The target is a stress-response A/B barrel domain-containing protein from bacteria: MIKHIVAWKLKEENKKENALKIKVALEDLKDFIPEIKHIEVGINLNNTSAAMDVVLYSEFDNMNDLNSYQVNPHHVKTSNFVKSVVTERKVVDYEV

The starting binder is a nanobody, numbered sequentially along its chain: EVQLVESGGGVVQPGGSLRLSCAASGFTLSKAYLYWYRQAAGIERELIASINKRGNTKYVDSVKGRFTISRDNSENTMYLQMNSLRAEDTGLYYCAAVRRISPDTVTVYWGQGTLVTVSS

Co-folded model of the target and the binder:
Amino acid sequence: MIKHIVAWKLKEENKKENALKIKVALEDLKDFIPEIKHIEVGINLNNTSAAMDVVLYSEFDNMNDLNSYQVNPHHVKTSNFVKSVVTERKVVDYEV
Amino acid sequence: EVQLVESGGGVVQPGGSLRLSCAASGFTLSKAYLYWYRQAAGIERELIASINKRGNTKYVDSVKGRFTISRDNSENTMYLQMNSLRAEDTGLYYCAAVRRISPDTVTVYWGQGTLVTVSS
Repeated sequence: MIKHIVAWKLKEENKKENALKIKVALEDLKDFIPEIKHIEVGINLNNTSAAMDVVLYSEFDNMNDLNSYQVNPHHVKTSNFVKSVVTERKVVDYEV
Repeated sequence: EVQLVESGGGVVQPGGSLRLSCAASGFTLSKAYLYWYRQAAGIERELIASINKRGNTKYVDSVKGRFTISRDNSENTMYLQMNSLRAEDTGLYYCAAVRRISPDTVTVYWGQGTLVTVSS
């Protein structure tokens, strides 16, 4: 089981609305991408100097499935939107 | 063209109940992710309840067990049943619908808000 975790810092313009758009755009991918075993997007509640704004938590059976997810056309289009509204992206991929 | 209209707000005593409605026109709610937000005076809107396209619900801790979000696709309407109301539940309640409208576009629709006042 591969855990794919991504955190973003958003641009200040339309931040609250864009966070909600990211959440739905990513979670909706479960309808289109069969490799996704679990997907959840969280929006940060506690604003500290170290805080990120939005987090993706996702699960895949293996690295091949994660790679297939990454290149899926639905994910690519969603990723293009996310890139247009963020200033920072951090990723952790790990196996359990 | 697309509208969300909240109703059912009002004045109620602590411990009382209200049922909020969010009626949609111009699109179908069955394909949307649906949310209730609450805004107390001087505070930003906060998410309090959600229901996804599959009917799975989530709540913030402060309302869990007291509030129930639901959807009636035949009436194209979302509801928030609010029980055991408290003074801190006072505020403007907004519904929101979020859906993918094209492969690369997700849109948020907001209602205008309905006022809930809990006072003794």

All structures and binding outcomes here are computed, and none has been measured in an experiment.

## Candidate 1: R54Q

Arg54, in the binder's CDR2, forms a salt bridge with the target's Asp31. Once R54Q is introduced, the predicted interaction weakens. The variant cannot be placed reliably on the target, but losing that charge pair is a plausible cause. The starting design remains the parent.

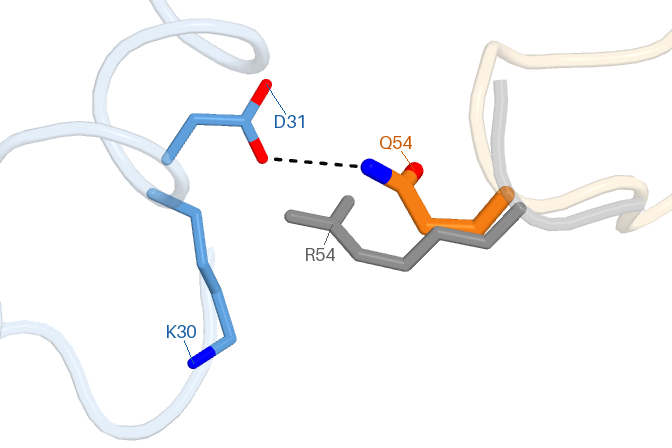
R54Q near target Lys30 and Asp31, with the old side chain in gray, the new one in orange and target residues in blue. The close-ups each come from a single predicted structure, whose polar contacts are dashed; the text goes by what most predictions agree on, which may be fewer bonds.

## Candidate 2: Y33E/R100E

In CDR1, Tyr33 rests against target Val24 and hydrogen-bonds to Asp28. In CDR3, Arg100 pairs with that same aspartate, hydrogen-bonds to the Ala25 backbone and touches Phe32. Should the binder carry Y33E/R100E, its affinity is expected to fall sharply. No dependable complex emerges, perhaps because both glutamates would face an acidic patch.

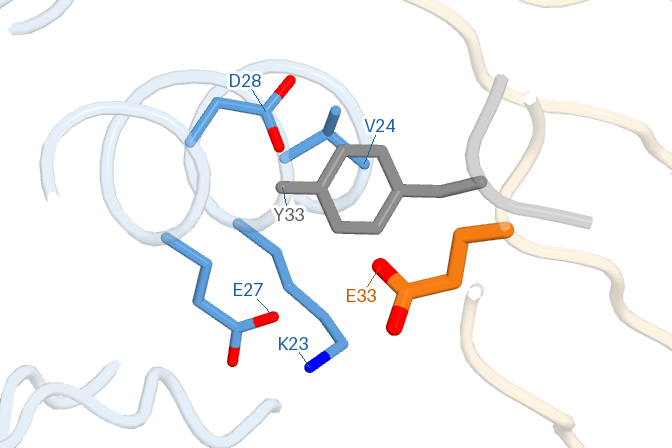
Y33E beside target Lys23, Val24, Glu27 and Asp28.

## Candidate 3: Y33K/R100F/P103M

The same two binder residues change, along with Pro103, which leans on target Lys77. Predicted engagement by this variant wanes dramatically, leaving no trustworthy binding geometry. Removing two partners of target Asp28 is a likely cause, though the mutations' effects are not separated.

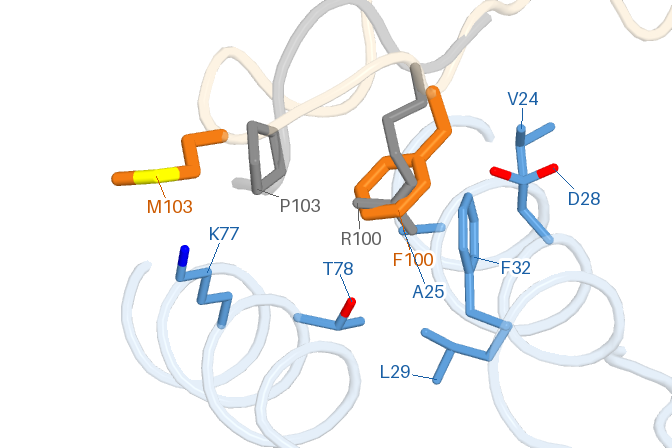
R100F and P103M overlaid on the parent's pose, with target Val24, Ala25, Asp28, Leu29, Phe32, Lys77 and Thr78.

## Candidate 4: P103M

Here only the CDR3 proline against target Lys77 changes. With P103M in place, the modelled interaction stays about the same. Methionine reaches target Pro73 and His74 as well as Lys77, and binder Arg54 now touches target Lys30. However, binder Lys58 comes close to target Lys23, and those like charges may offset the extra packing. The parent is kept.

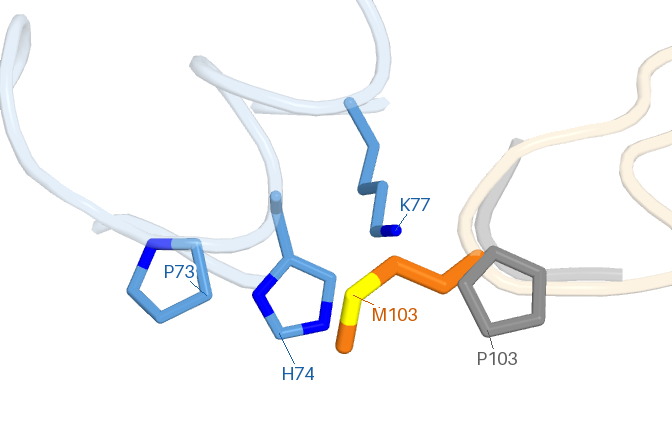
P103M beside target Pro73, His74 and Lys77.

## Candidate 5: R54Y/P103M/D104G

P103M returns with mutations at Arg54, the partner of target Asp31, and Asp104, which grazes target Lys77 and Phe81. Should the binder carry all three, its affinity is predicted to rise, and this becomes the parent.

Tyr54 hydrogen-bonds to target Asp31, Met103 again spans Pro73, His74 and Lys77, and Gly104 only skims the surface. Binder Trp110 also gains a hydrogen bond to target Glu17. Since P103M alone makes little difference, the gain probably needs at least one of the other mutations. Glycine might, for example, let CDR3 settle more easily.

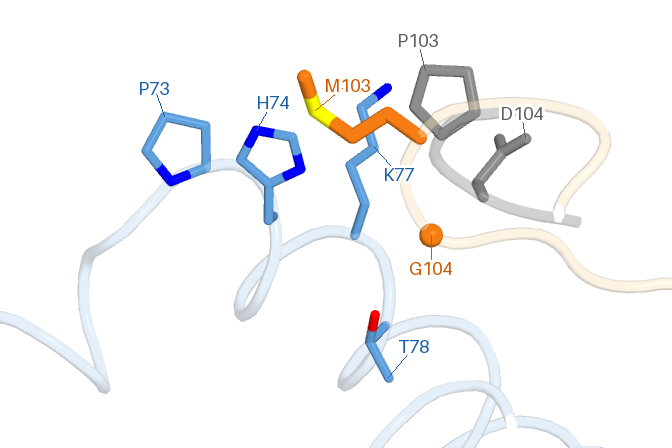
P103M and D104G with target Pro73, His74, Lys77 and Thr78.

## Candidate 6: V108M

Val108 in CDR3 sits against Glu17, Leu20 and Lys21 on a target helix. Modelled engagement by the V108M variant intensifies, so the mutation is carried forward.

Methionine itself packs only against Glu17. Elsewhere, binder Val98 picks up target Lys21, while binder Tyr33 meets Lys23 and moves its hydrogen bond from Asp28 to Glu27. The benefit may come from a shift in how the binder sits along the helix.

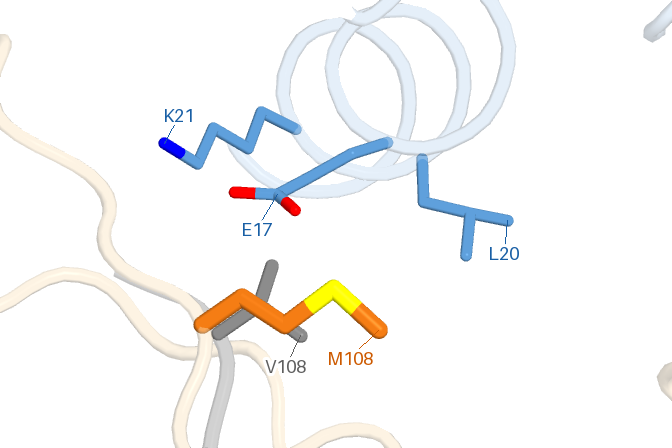
V108M with target Glu17, Leu20 and Lys21.

## Candidate 7: T107A

Thr107 in CDR3 just brushes target Lys21. Once T107A is introduced, the predicted interaction persists essentially unaltered. Alanine makes the same glancing contact, suggesting that the threonine hydroxyl contributes little. The parent keeps Thr107.

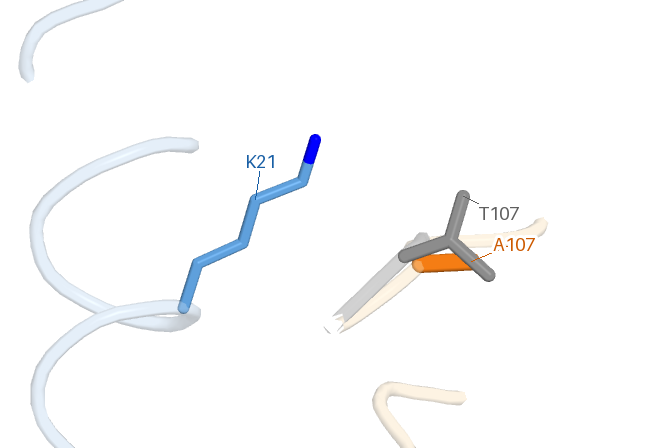
T107A next to target Lys21.

## Candidate 8: K53S/S102T

Lys53 in CDR2 forms salt bridges with target Asp28 and Asp31, whereas Ser102 in CDR3 has no stable contact. With K53S/S102T, expected affinity falls steeply. No reliable pose is found, but the loss of a positive charge beside the aspartates is the natural suspect.

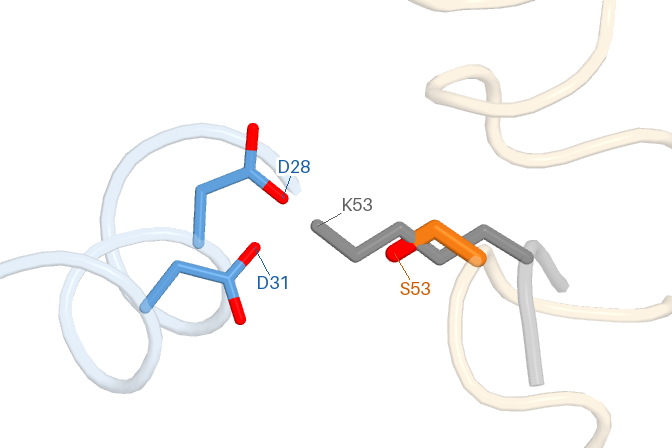
K53S with target Asp28 and Asp31.

## Candidate 9: K53S/N56K

The same salt-bridging lysine is removed, and a new one replaces CDR2's Asn56, which has no steady partner. Predicted engagement wanes severely. Neither Ser53 nor Lys56 holds on to the target, which suggests that the charge must be precisely placed to help.

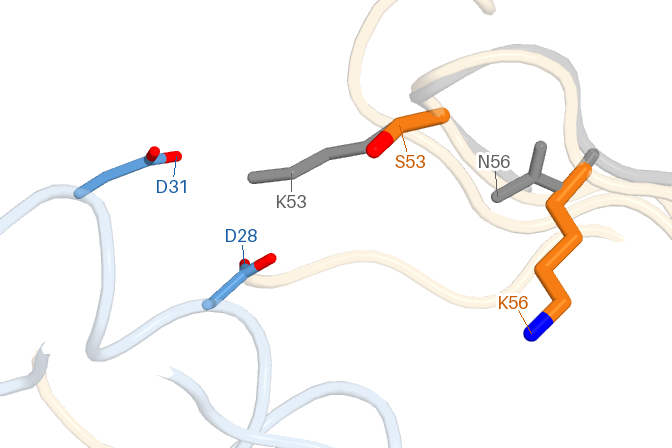
K53S and N56K with target Asp28 and Asp31.

## Candidate 10: Y33R

The parent's Tyr33 lies against target Lys23 and Val24 and hydrogen-bonds to Glu27. Once Y33R is introduced, the computed interaction weakens greatly, with no convincing pose. This single mutation shows that position 33 matters in its own right. Arginine could in principle pair with the nearby acids, but it probably cannot replace the ring's packing and may repel Lys23.

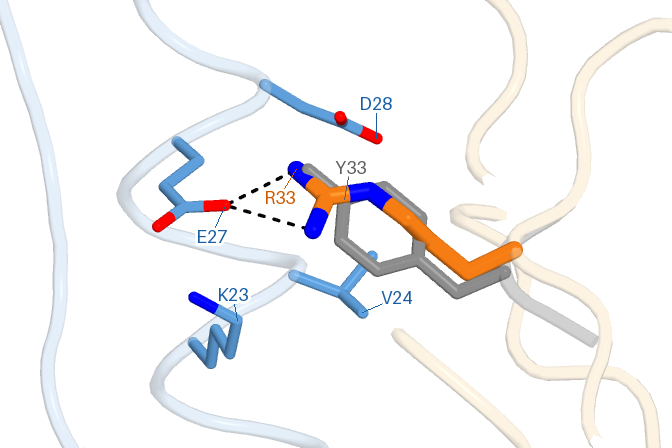
Y33R among target Lys23, Val24, Glu27 and Asp28.

## Candidate 11: Y54H/R100Y/M108Y

In this parent, Tyr54 lightly touches target Glu27 and Asp31, Arg100 rests on Phe32, and Met108 meets Glu17. Should the binder carry Y54H/R100Y/M108Y, its predicted affinity drops a long way. The binding geometry is uncertain. Two new aromatic rings in CDR3 may crowd the target helix, but no single mutation can be blamed.

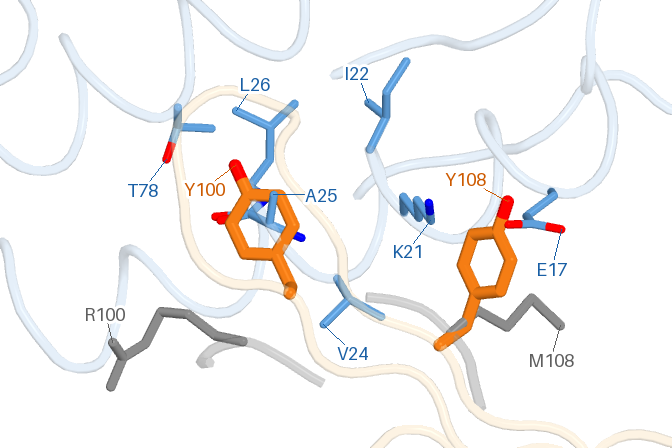
M108Y and R100Y overlaid on the parent's pose, with target Glu17, Lys21, Ile22, Val24, Ala25, Leu26 and Thr78.

## Candidate 12: K53S/S102T/G104A

This candidate changes the binder's salt-bridging Lys53 and noncontacting Ser102, plus Gly104, which skims target Lys77, Thr78 and Phe81. Modelled engagement fades drastically, and no clear pose forms. Every candidate with K53S so far fares much worse, strengthening the case for the lysine's salt bridges.

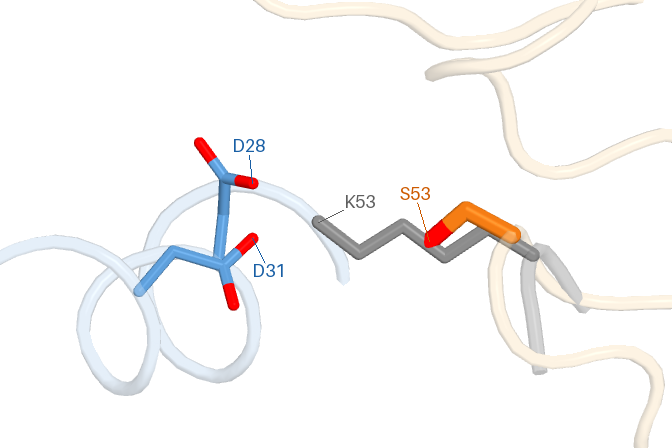
K53S beside target Asp28 and Asp31.

## Candidate 13: Y33N/K53R/G104L

Binder Tyr33 gives up its ring beside target Lys23 and Val24, Lys53 becomes another cation beside the aspartates, and the lightly touching Gly104 gains a side chain. With these mutations, the predicted interaction becomes far weaker.

Arg53 keeps both salt bridges, Leu104 touches target Lys77, and binder Arg100 regains its hydrogen bond to the Ala25 backbone. Asn33, however, retains only target Val24. Losing the tyrosine is a likely explanation, although the bulkier residues at 53 and 104 may also have a cost.

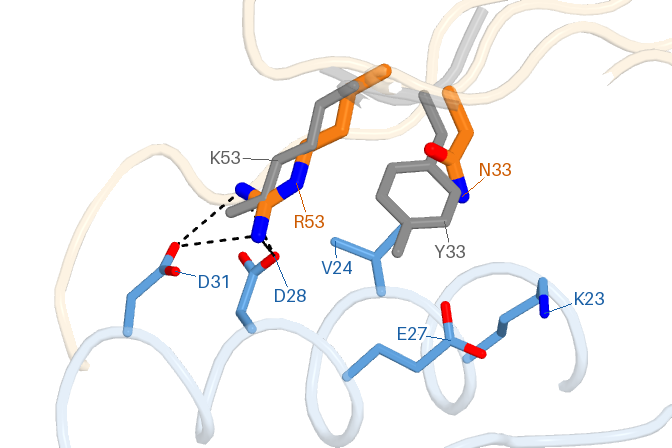
Y33N and K53R with target Lys23, Val24, Glu27, Asp28 and Asp31.

## Candidate 14: N52T/T107A

Asn52 in CDR2 has no lasting target contact, and Thr107 only grazes target Lys21. Should the binder carry N52T/T107A, its affinity is expected to rise, making this the new parent.

The contacts do not explain the gain, as neither position acquires a partner. T107A alone changes little in the same parent, which points to N52T, by itself or with the alanine. It might influence how CDR2 presents Lys53 and Tyr54.

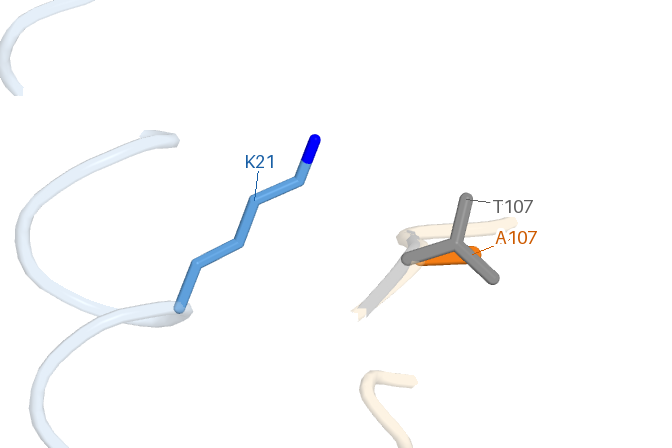
T107A beside target Lys21.

## Candidate 15: Y35V/Y54L/A107L

Tyr35 in CDR1 covers target Leu20, Tyr54 hydrogen-bonds to target Asp31, and Ala107 brushes Lys21. Predicted engagement by this variant wanes. Val35 and Leu54 make no stable contacts, Leu107 remains peripheral, and binder Tyr33 loses its hold on target Glu27. Binder Lys58 moves away from target Lys23, but that relief apparently cannot make up for the losses.

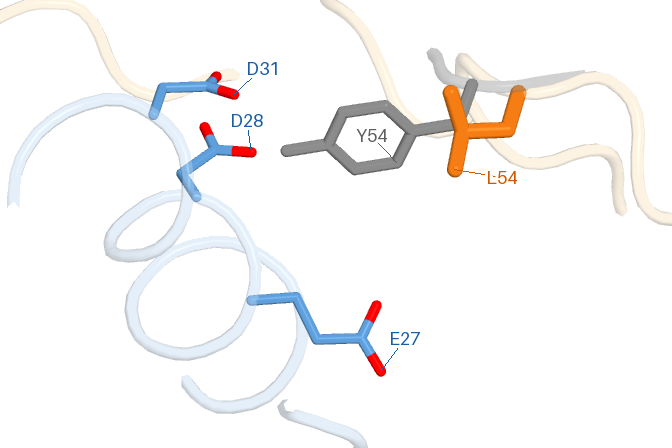
Y54L near target Glu27, Asp28 and Asp31.

## Candidate 16: Y54F/N56G/T105I

Y54F removes the binder hydroxyl facing target Asp31, while Asn56 and Thr105 have no steady target partners. Once all three mutations are introduced, the modelled interaction weakens, and the parent stays. None of the new residues makes a lasting contact, and binder Arg100 loses its packing against target Asp28. The missing hydrogen bond is a plausible cause, though the other mutations could also disturb the loops.

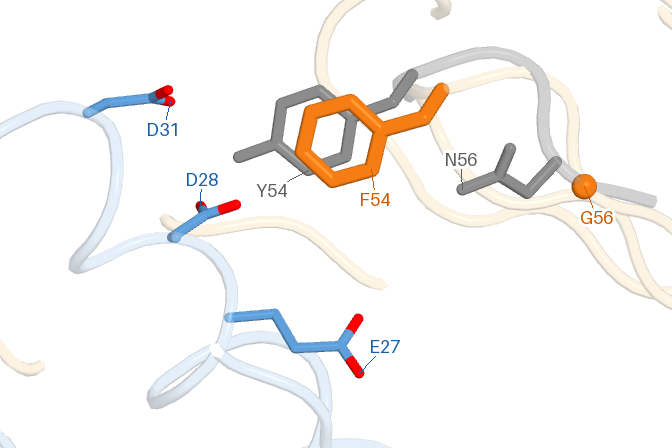
Y54F and N56G near target Glu27, Asp28 and Asp31.

## What this target wants

The best design is candidate 14, which carries N52T/R54Y/P103M/D104G/T107A/V108M and is predicted to bind far better than the starting nanobody.

Its sequence is: EVQLVESGGGVVQPGGSLRLSCAASGFTLSKAYLYWYRQAAGIERELIASITKYGNTKYVDSVKGRFTISRDNSENTMYLQMNSLRAEDTGLYYCAAVRRISMGTVAMYWGQGTLVTVSS

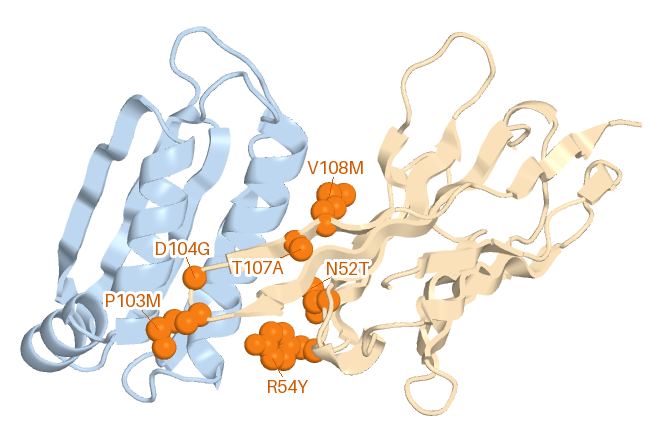
The final complex, with the target in pale blue, the binder in pale orange and side chains that differ from the start as orange spheres.

The predictions favor a binder that meets the target's acidic Glu27, Asp28 and Asp31 with well-placed positive charges and hydrogen-bond donors. The clearest preferences are tyrosine at binder position 33, which combines packing with a hydrogen bond, and lysine at 53, which bridges both aspartates. Arg100 adds a salt bridge to Asp28 and lies against Phe32, though it is never changed alone. At 54, a tyrosine that can reach Asp31 appears to suit the site.

Around these, the models favor nonpolar packing. Binder Tyr35, Val98, Val106 and Met108 cover the target helix from Glu17 to Ala25, with methionine preferred over valine at 108. Met103 reaches target Pro73, His74 and Lys77 but brings no clear gain alone. Thr52, Gly104 and Ala107 belong to favored combinations despite making little or no contact.

The predictions argue against putting acids opposite the acidic patch, replacing Tyr33 with a charged or small polar residue, moving the charge from 53 to 56, or leaving position 54 without a partner. Extra contacts at the edge are not expected to repay such losses.